The target was the FAD-binding FR-type domain of nitrate reductase [NADH] from Volvox carteri.

Target sequence: RQKVKLPLIERIELNRNTRIFRFGLPSPQHRIGLPVGKHVFTYATINGENVMRAYTPISGDEELGRLDMLIKVYFANEHPAFPDGGKMSQHFESLRIGDTVEFKGPLGHFVYD

Starting antibody Fv, heavy and light chains, each numbered sequentially from its own first residue: VH: EVQLVESGGGLVQPGGSLRLSCAASGFEFPFVELHWVRQAPGKGLEWVAGIRVFRGRTYYADSVKGRFTISADTSKNTAYLQMNSLRAEDTAVYYCARLLWIIEEEEDYWGQGTLVTVSS VL: DIQMTQSPSSLSASVGDRVTITCRASQDIDEDLAWYQQKPGKAPKLLISWDNQPSSGVPSRFSGSGSGTDFTLTISSLQPEDFATYYCQQAYSNTATFGQGTKVEIK

Computed backbone of the complex, before any changes:
């Protein structure tokens, strides 16, 4: 229902193409309000195009104040079937600390205390 | 290359037990959801159980809750379905599946299935 | 569990026909619906995720639409390889329920 802009607050490199992107909730006391195992939708404008992708966070309600996203980055020219790579995953890779991504939970319920 | 290989199916009497295995390769095993989906002969798909491997969280269809247990062993990249108190209606081909909705070239992956027959 | 009801249970069609299959959820599931194709003796294959997102390699004649409780899979011009059984599946809850299937047969 409602989209929420959340800032990237940390990124953790697990290997050459897999990261945890940690986003901050509006308050360190907030919960994501997402049923366990449920996905969120992510939105970005990439090269003038509106792009939406669904991801399942690896964090849950028990991790207050943050939303952790495990993302495999699909770089250009690594897979013959995907010469341009992944639009959203490369957008995540390009983020700097403080840059925002828009998120939407199911039926608009996302982020509450 | 992603592969899921089921094993452990067979003939078993009502009330008996069987343990299915799903050996996985080609992806980050701890960070996915794996599911067991069954199909009785000539019938449609029925979701049975799922596990979020990273957190060890498990979910079950009402028809199997209390009788079946899904688990995963990350050291072996293998998920399991322990089936107890088996009934004739549990007869089906059991698929192990990675039912990830597509995120930029990630696709669903299904094993070939393993047949479980529950019969006297 | 969320119940998923497909309609019709089967249909007969000719190559070139436009085919529509519907799926109704027992509660609002937002856009959290997938469509699968299954041919005899094979495991199912994902066609459409998140209501209207085609899987890799899926021909453009397949499209999905809907939201909330009512969803539709459309095959704009049926091809010989499309004769199969189609299933919807909700991903809204932690229990990933399937519809009962729609068999598409050659006329």
């Amino acid at each position: 229902r409602q989209k929420v802009k959340l800032p990237l607050i940390e990124r953790i490199e697990l290997n050459r193409n897999t990261r945890i992107f940690r986003f901050g909730l509006p308050s360190p006391q907030h919960r994501i309000g997402l049923p366990v195992g449920k996905h969120v939708f992510t939105y970005a404008t990439i090269n003038g195009e509106n792009v939406m992708r669904a991801y399942t966070p690896i964090s849950g309600d028990e991790e207050l104040g943050r939303l952790d996203m495990l993302i495999k980055v699909y770089f250009a020219n690594e897979h013959p079937a995907f010469p341009d790579g992944g639009k959203m995953s490369q957008h995540f890779e390009s983020l700097r600390i403080g840059d925002t991504v828009e998120f939407k939970g199911p039926l608009g319920h996302f982020v509450y205390d | 290359e992603v592969q899921l290989v089921e094993s452990g199916g067979g003939l078993v009497q009502p009330g008996g037990s069987l343990r299915l295995s799903c050996a996985a390769s080609g992806f980050e095993f701890p960070f996915v959801e794996l599911h067991w989906v069954r199909q009785a002969p000539g019938k449609g798909l029925e979701w049975v159980a799922g596990i979020r491997v990273f957190r060890g969280r498990t979910y079950y269809a009402d028809s199997v809750k209390g009788r079946f247990t899904i688990s995963a062993d990350t050291s072996k990249n293998t998920a399991y379905l322990q089936m107890n108190s088996l009934r004739a209606e549990d007869t089906a081909v059991y698929y192990c599946a990675r039912l990830l909705w597509i995120i930029e070239e990630e696709e669903d992956y299904w094993g070939q299935g393993t047949l479980v027959t529950v019969s006297s | 569990d969320i119940q998923m009801t497909q309609s019709p249970s089967s249909l007969s069609a000719s190559v070139g026909d436009r085919v529509t299959i519907t799926c109704r959820a027992s509660q609002d599931i937002d856009e959290d619906l997938a469509w699968y194709q299954q041919k005899p003796g094979k495991a199912p294959k994902l066609l459409i995720s998140w209501d209207n997102q085609p899987s890799s390699g899926v021909p453009s004649r397949f499209s999905g639409s809907g939201s909330g409780t009512d969803f539709t899979l459309t095959i704009s011009s049926l091809q010989p390889e499309d004769f199969a059984t189609y299933y919807c599946q909700q991903a809204y809850s932690n229990t990933a329920t399937f519809g009962q299937g729609t068999k598409v047969e050659i006329k």

Nothing here was measured in a binding experiment; the structures and every effect described are computed predictions.

Relative to the parent sequence, the first candidate, which combined heavy Y59L with light D30N, D32Y and S93Y, seemed to disfavor complex formation with the target, by prediction. The parent sequence therefore stayed as it was. In it, heavy Y59 in CDR-H2 lay against target V36. In CDR-L1, light D30 paired with target K104 and light D32 with target K38, while light S93 in CDR-L3 only came near K38. The variant's placement could not be trusted, so its new contacts are unknown. Two of the four replacements removed a negative charge facing target lysines, which may have contributed, but the four were not separated.

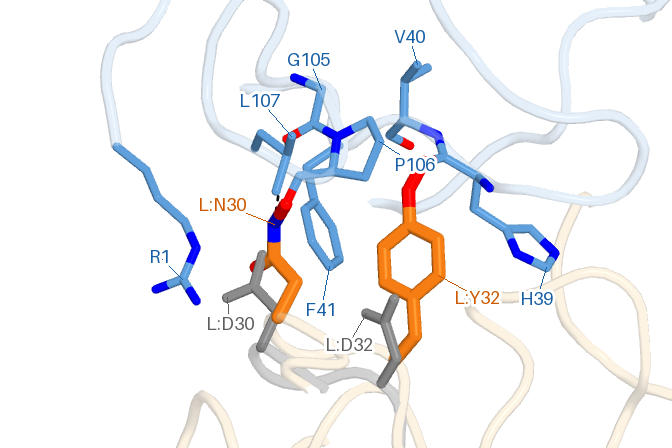
Close-up of light D32Y and D30N, with the old side chains in gray, the new ones in orange and target residues including R1, H39, F41 and L107 in blue. Throughout, dashed lines are the polar contacts of just the one model drawn; the text follows the consensus of the predictions, so the two can differ.

As far as binding the target goes, heavy E33K, R55K and Y59D together with light Y92H were predicted to be detrimental, and none was kept. Heavy R55, in CDR-H2, had bridged to target E62 and E63 and hydrogen-bonded to the backbone of I58. Light Y92, in CDR-L3, had lain against target K38, P106 and L107, and heavy E33 in CDR-H1 had only grazed G37. No reliable pose emerged for the variant. R55K preserved the positive charge, so loss of charge at that position cannot be the explanation; Y59D did put a charge where an aromatic ring had rested on V36, a plausible but unproven cause.

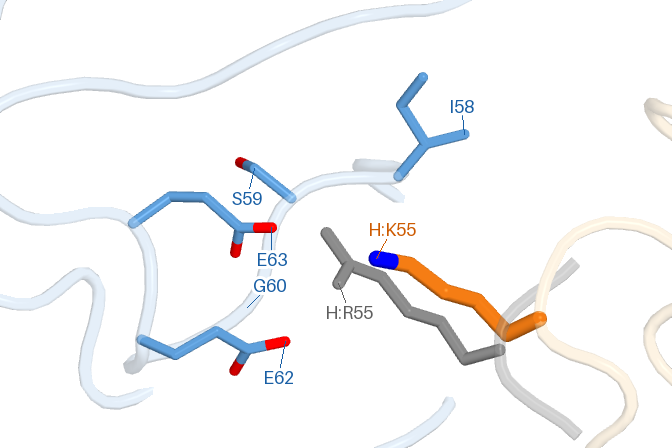
Close-up of heavy R55K, with target residues I58, S59, G60, E62 and E63.

With heavy E33S in place, binding was predicted to fall. This replacement was made alone, so the computed loss belongs to it, and E33 was retained. The position is in CDR-H1, where the glutamate came close to target G37 without making a substantial contact. The serine variant had no dependable pose. The contacts do not explain why exchanging an acid for a small, neutral side chain should matter here.

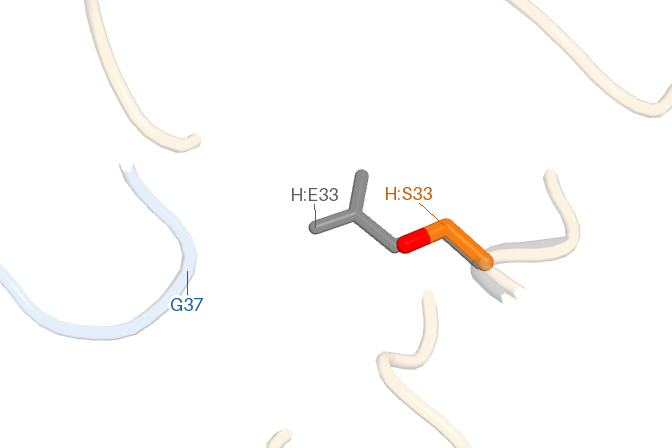
Close-up of heavy E33S, with the variant laid onto the earlier design's pose near target residue G37.

Relative to the parent sequence, heavy R52Q seemed to favor complex formation with the target, according to the prediction, and it was carried forward. The arginine, in CDR-H2, had hydrogen-bonded to the backbone of target P57; the glutamine merely sat near T56, P57 and I58. Elsewhere, heavy F31 now touched T18, heavy F54 reached L70 and heavy R55 lay against I58, whereas light D30 and E31 lost their salt bridges with target K104. The gain may reflect better nonpolar contact by the neighboring side chains, since Q52 itself made less contact than R52 had.

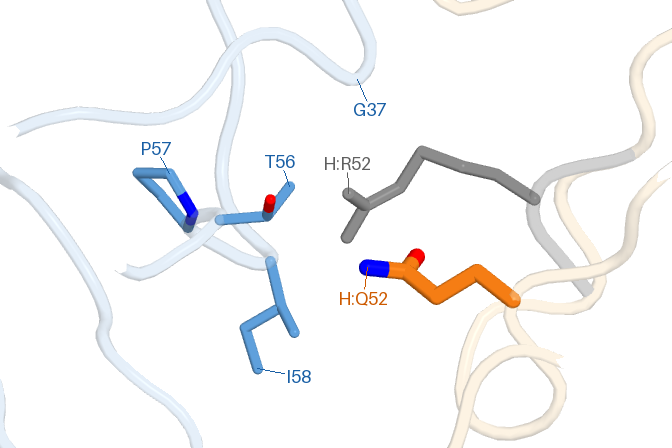
Close-up of heavy R52Q, with target residues G37, T56, P57 and I58.

As far as binding the target goes, heavy F54D and R55Y with light D32G and Y92N were predicted to be strongly detrimental, and the parent sequence, now carrying Q52, was unchanged. Heavy F54 had been buried among target L14, I20, I58 and L70. Heavy R55 had paired with E63, light D32 had paired with K38 and hydrogen-bonded to H39, and light Y92 had rested on K38. The variant could not be placed with confidence. An aspartate is poorly suited to a greasy pocket like the one around F54, which is a likely contributor, though the other three replacements cannot be excluded.

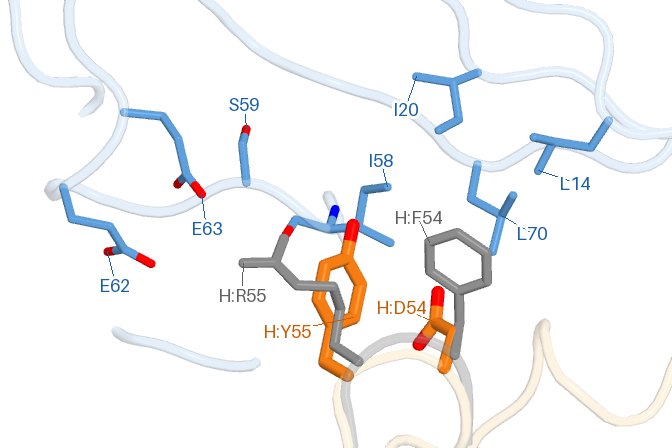
Close-up of heavy R55Y and F54D, with the variant laid onto the earlier design's pose near target residues including L14, I58, E63 and L70.

With heavy R57K and I103V in place, binding was predicted to fall sharply, so both original residues remained. Heavy R57, in CDR-H2, had bridged to target E62, hydrogen-bonded to the backbone of I58 and lain against V36. Heavy I103, in CDR-H3, had only brushed R53. The variant gave no trustworthy pose. Both replacements are conservative, one keeping the charge and the other keeping a branched nonpolar side chain, and the contacts do not account for so large a drop.

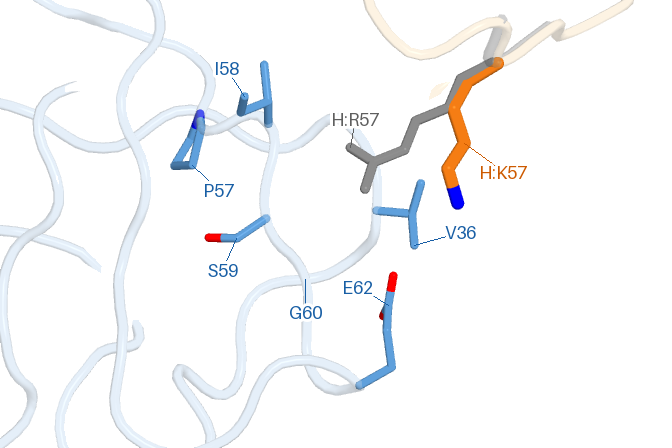
Close-up of heavy R57K, with the variant laid onto the earlier design's pose near target residues including V36, I58 and E62.

Relative to the parent sequence, heavy F31G and light Y92D seemed to disfavor complex formation with the target, again by prediction, and neither was kept. Heavy F31, in CDR-H1, had covered target L14, T18 and L70, and light Y92 had rested on K38. The variant's pose was too uncertain to describe. Glycine has no side chain with which to cover that nonpolar surface, which may explain part of the loss; the share due to Y92D is unknown.

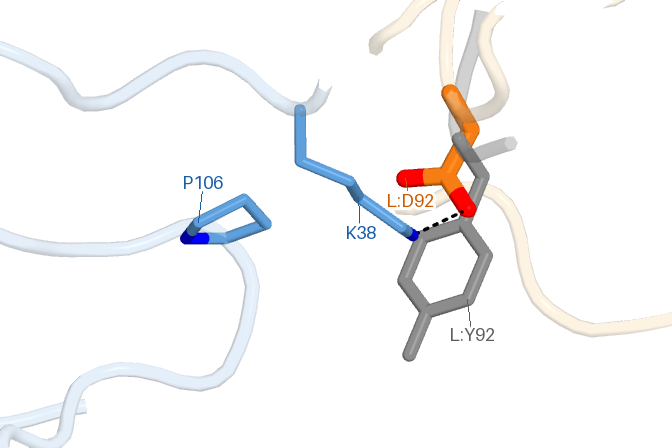
Close-up of light Y92D, with target residues K38 and P106.

As far as binding the target goes, heavy F31L and R55T were predicted to be beneficial as a pair, and both were carried forward. The leucine kept contact with target T18 and L70 and added K72, while giving up L14. T55 stayed against I58 but lost the arginine's salt bridge with E63 and its hydrogen bond to the I58 backbone. Nearby, heavy E28 formed a salt bridge with target K72, and heavy E104 touched Y74. The new charge pairing at K72 may have outweighed the one lost at E63, although the pair was never split.

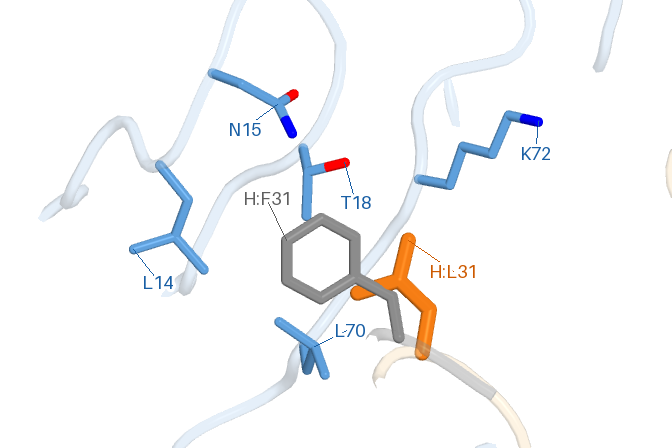
Close-up of heavy F31L, with target residues L14, N15, T18, L70 and K72.

With heavy R57G and Y59R plus light Y92F and N94A in place, binding was predicted to stay about level, and the parent sequence was kept. G57 lost the salt bridge with target E62, R59 kept only the G37 part of the tyrosine's contact, and A94 lost a hydrogen bond to the backbone of V36. Light F92 retained a hydrogen bond to K38, because that bond is made by the binder's backbone and not by its side chain. Gains and losses may have canceled within the group, so the result does not show that each position is tolerant by itself.

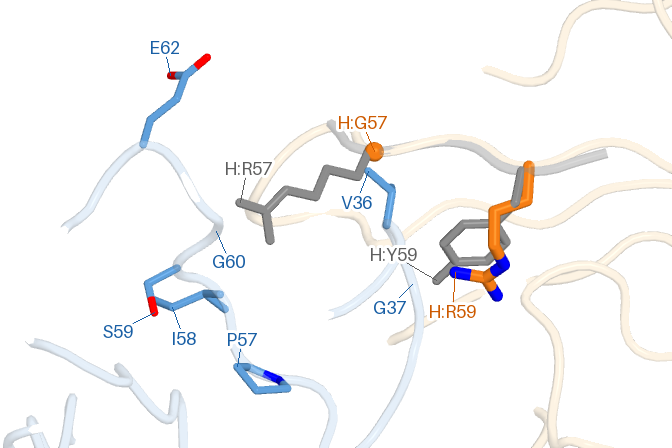
Close-up of heavy R57G and Y59R, with target residues including V36, G37, I58 and E62.

Relative to the parent sequence, heavy E105V seemed to favor complex formation with the target, as computed, and the valine was carried forward. It was the only replacement, so the predicted gain is its own. The position lies in CDR-H3, where the glutamate had rested against target F82 and G86 without a charged partner. The valine lay against Y74 and F82. A nonpolar side chain probably suits these aromatic neighbors better than an unpaired negative charge.

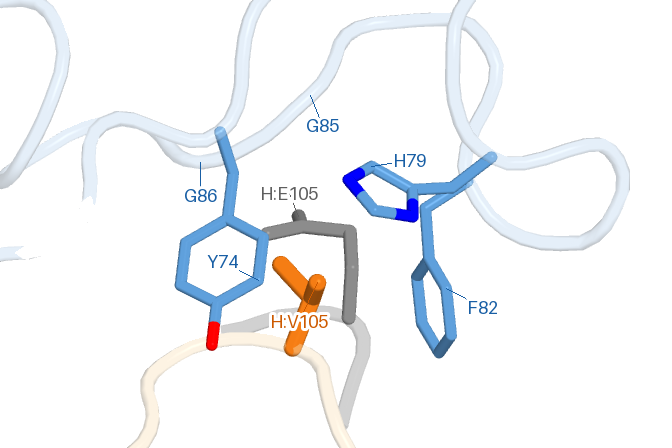
Close-up of heavy E105V, with target residues Y74, H79, F82, G85 and G86.

As far as binding the target goes, light N94T was predicted to be roughly neutral, and N94 remained in the parent sequence. The asparagine, in CDR-L3, had hydrogen-bonded to the backbone of target V36; the threonine instead lay against G37. The backbone of light A91 gained a hydrogen bond to K38, while heavy I103 lost contact with Y74. Both side chains are small and polar, which may be why the swap changed so little.

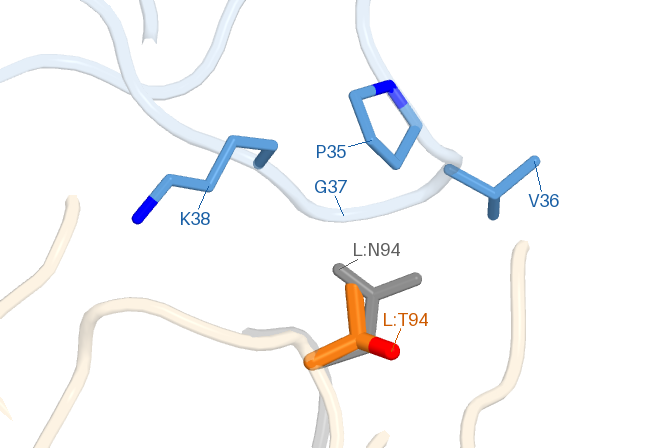
Close-up of light N94T, with target residues P35, V36, G37 and K38.

With heavy I102S and light D32Y, P54L and Y92E in place, binding was predicted to rise, and all four were carried forward. Heavy S102, in CDR-H3, formed a backbone-to-backbone hydrogen bond with target A54. Light Y32 lay against F41 and M52 and hydrogen-bonded to Y43, giving up the aspartate's salt bridge with R1. Light E92 formed a salt bridge with that same R1, so a negative charge was still opposite the arginine, which may help explain why the group was tolerated. Light L54 had no steady target contact, and no single replacement can be credited. D32Y had also appeared in the losing first group, so its effect may depend on its company.

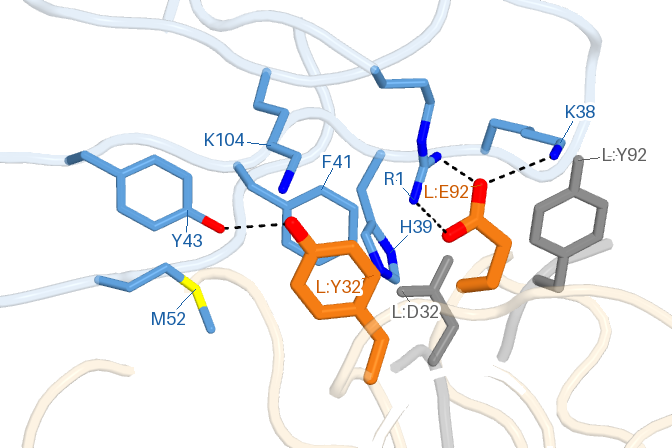
Close-up of light D32Y and Y92E, with target residues including R1, H39, F41, Y43 and M52.

Relative to the parent sequence, heavy F54D and Y59F with light S93N and N94E seemed, in the predictions, to strongly disfavor complex formation with the target. All four were dropped. Heavy F54 had lain against target I58 and L70, and heavy Y59 against V36 and G37. Light N94 had become a hub, hydrogen-bonding to G37, H39 and T56. No confident placement was found for the variant. Once more, a charged aspartate replaced a phenylalanine on a nonpolar patch, a reasonable suspect among four changes.

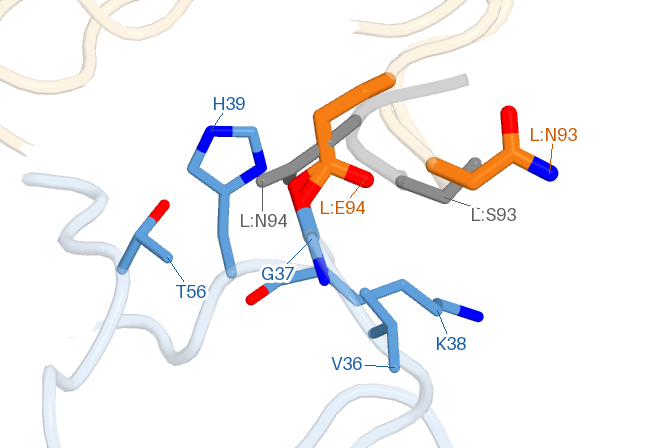
Close-up of light N94E and S93N, with target residues V36, G37, K38, H39 and T56.

As far as binding the target goes, heavy F54M and light E92Y were predicted to be strongly detrimental, and the parent sequence was retained. M54 still touched target L70 but no longer I58. Light Y92 gave up the salt bridge with R1, lying instead against P106 and L107 and hydrogen-bonding to the P106 backbone. Heavy E106 also lost its hydrogen bond to Y74. Losing the charge pairing at R1 may have hurt, but the two replacements cannot be told apart here.

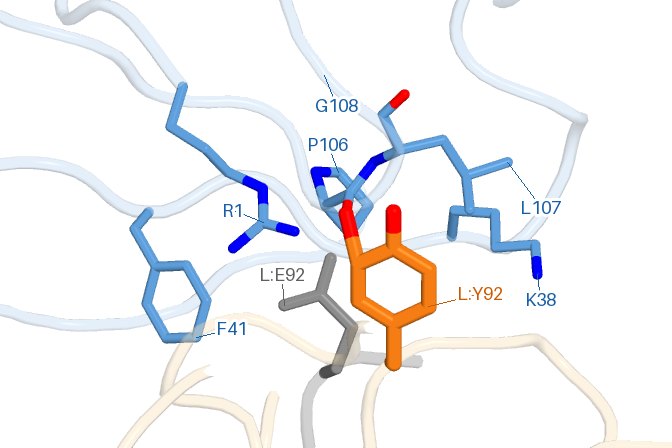
Close-up of light E92Y, with target residues including R1, K38, P106 and L107.

With heavy F54Y and E104Q in place, binding was predicted to fall sharply, and neither was kept. Y54 still covered target I58 and L70. At position 104, in CDR-H3, the glutamate had bridged to R53 and hydrogen-bonded to S89 and to the backbone of K87, M88 and S89. The glutamine instead touched Y55 and hydrogen-bonded to the backbone of L70. Glutamine is uncharged and cannot form a salt bridge with R53, a likely part of the loss, though F54Y came with it.

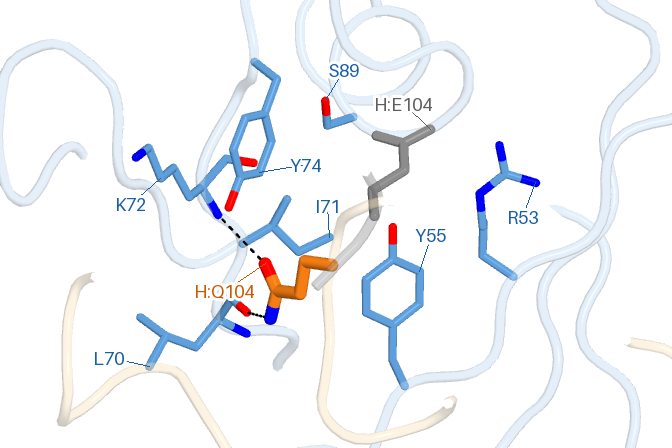
Close-up of heavy E104Q, with target residues including R53, Y55, L70 and S89.

Relative to the parent sequence, light N94T, now tried with E92 and Y32 present, seemed to leave complex formation with the target nearly unaffected, by prediction. N94 stayed. The threonine kept the backbone pairing with target G37 and added a side-chain hydrogen bond to the G37 backbone, but lost the asparagine's bonds to H39 and T56. Heavy R57 gained a hydrogen bond to the backbone of P57, and the backbone of light E92 gained one with H39. These may have offset the losses.

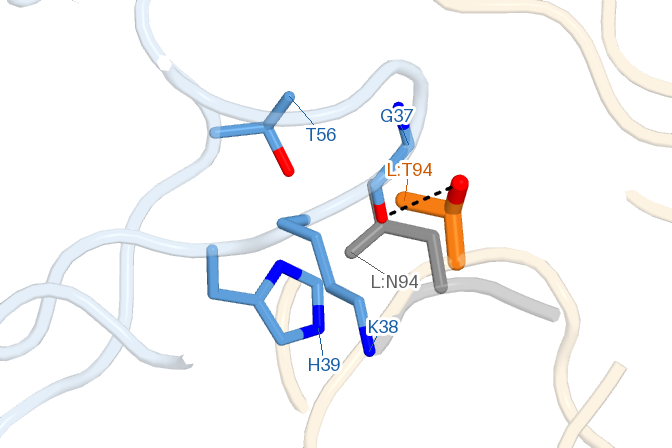
Close-up of light N94T, with target residues G37, K38, H39 and T56.

As far as binding the target goes, light E92W was predicted to be detrimental, and since it was made alone, the computed loss is its own. E92 was retained. The tryptophan lay against target R1 and L107, but the salt bridge with R1 was gone. Light Y32 also lost its hydrogen bond to Y43 and its contact with M52. The larger contact surface evidently did not compensate in the model, probably because a neutral ring cannot replace the charge pairing.

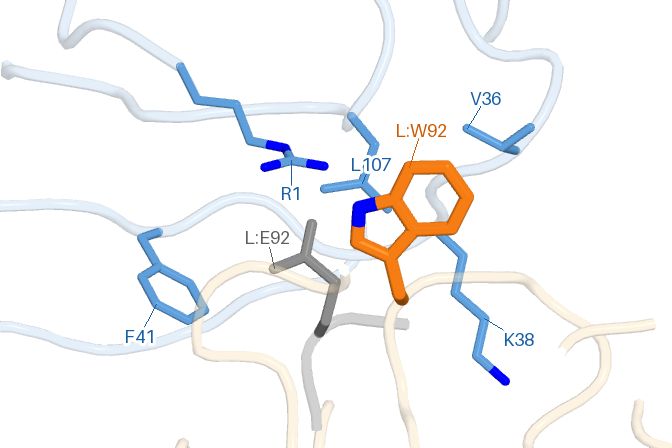
Close-up of light E92W, with target residues R1, V36, K38, F41 and L107.

With heavy R57Y and S102M plus light E92F and N94D in place, binding was predicted to fall sharply, and the parent sequence stood. Y57 lay against target V36 but lost the arginine's salt bridge with E62. M102 lost the backbone pairing with A54, F92 lost the salt bridge with R1, and D94 gave up nearly all of the asparagine's contacts. Heavy E33 and Q52 also lost their hydrogen bonds at T56. The loss of two salt bridges may have contributed, but the damage was too widespread to assign to one replacement.

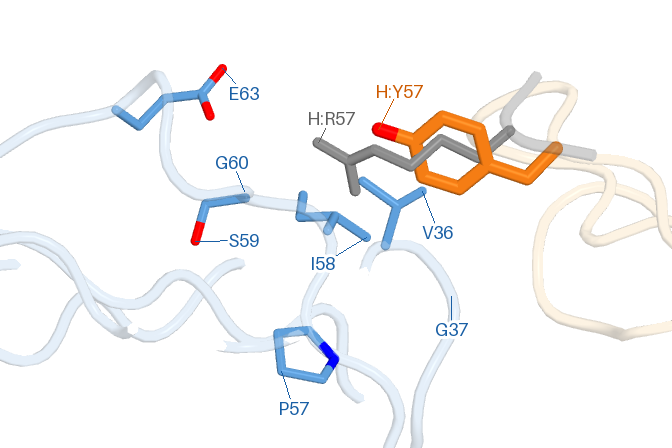
Close-up of heavy R57Y, with target residues including V36, G37, I58 and E63.

The best design was therefore the parent sequence as it stood after the I102S, D32Y, P54L and Y92E group. Relative to the start, it carried heavy F31L, R52Q, R55T, I102S and E105V and light D32Y, P54L and Y92E, and it was predicted to bind far better.

Final sequence, heavy and light chains: VH: EVQLVESGGGLVQPGGSLRLSCAASGFEFPLVELHWVRQAPGKGLEWVAGIQVFTGRTYYADSVKGRFTISADTSKNTAYLQMNSLRAEDTAVYYCARLLWSIEVEEDYWGQGTLVTVSS VL: DIQMTQSPSSLSASVGDRVTITCRASQDIDEYLAWYQQKPGKAPKLLISWDNQLSSGVPSRFSGSGSGTDFTLTISSLQPEDFATYYCQQAESNTATFGQGTKVEIK

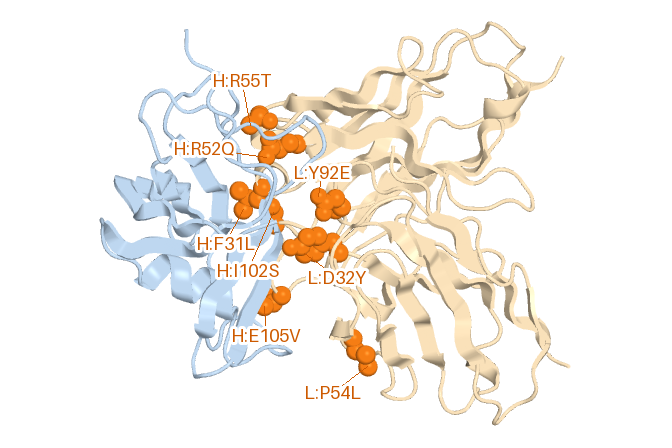
The whole final complex, with the target in pale blue, the binder in pale orange and the side chains that differ from the start shown as orange spheres.

Taken together, the predictions favor a binder that matches a nonpolar patch and a scattered set of basic residues on this target. Heavy 54 faces I58 and L70 and is best left as phenylalanine: every group that replaced it, with aspartate, methionine or tyrosine, fared far worse, though never in isolation. Heavy 31, beside it, accepted leucine alongside R55T. Heavy 105 wants a nonpolar side chain near Y74 and F82, and there the valine's benefit was isolated. Heavy 52 is better as glutamine than arginine, also on isolated evidence.

Acids are favored where they meet positive charge: heavy E104 at R53, heavy E28 and E106 at K72, and light E92 at R1. Of these, only E92 was tested alone, against tryptophan. Heavy E33 should also stay, since serine alone was worse; in the final model it hydrogen-bonds to T56. Light 94 suits a small polar residue, asparagine or threonine, while the groups that placed an acid there did far worse.

Some positions remain unsettled. Heavy R57 pairs with E62, and groups with lysine or tyrosine there fell sharply, yet one with glycine held level. Light Y32 lost in one group and gained in another. The predictions advise against putting a charge on the I58 and L70 patch, or giving up the acid opposite R1 for a larger aromatic surface. Replacements seen only in groups deserve testing one at a time.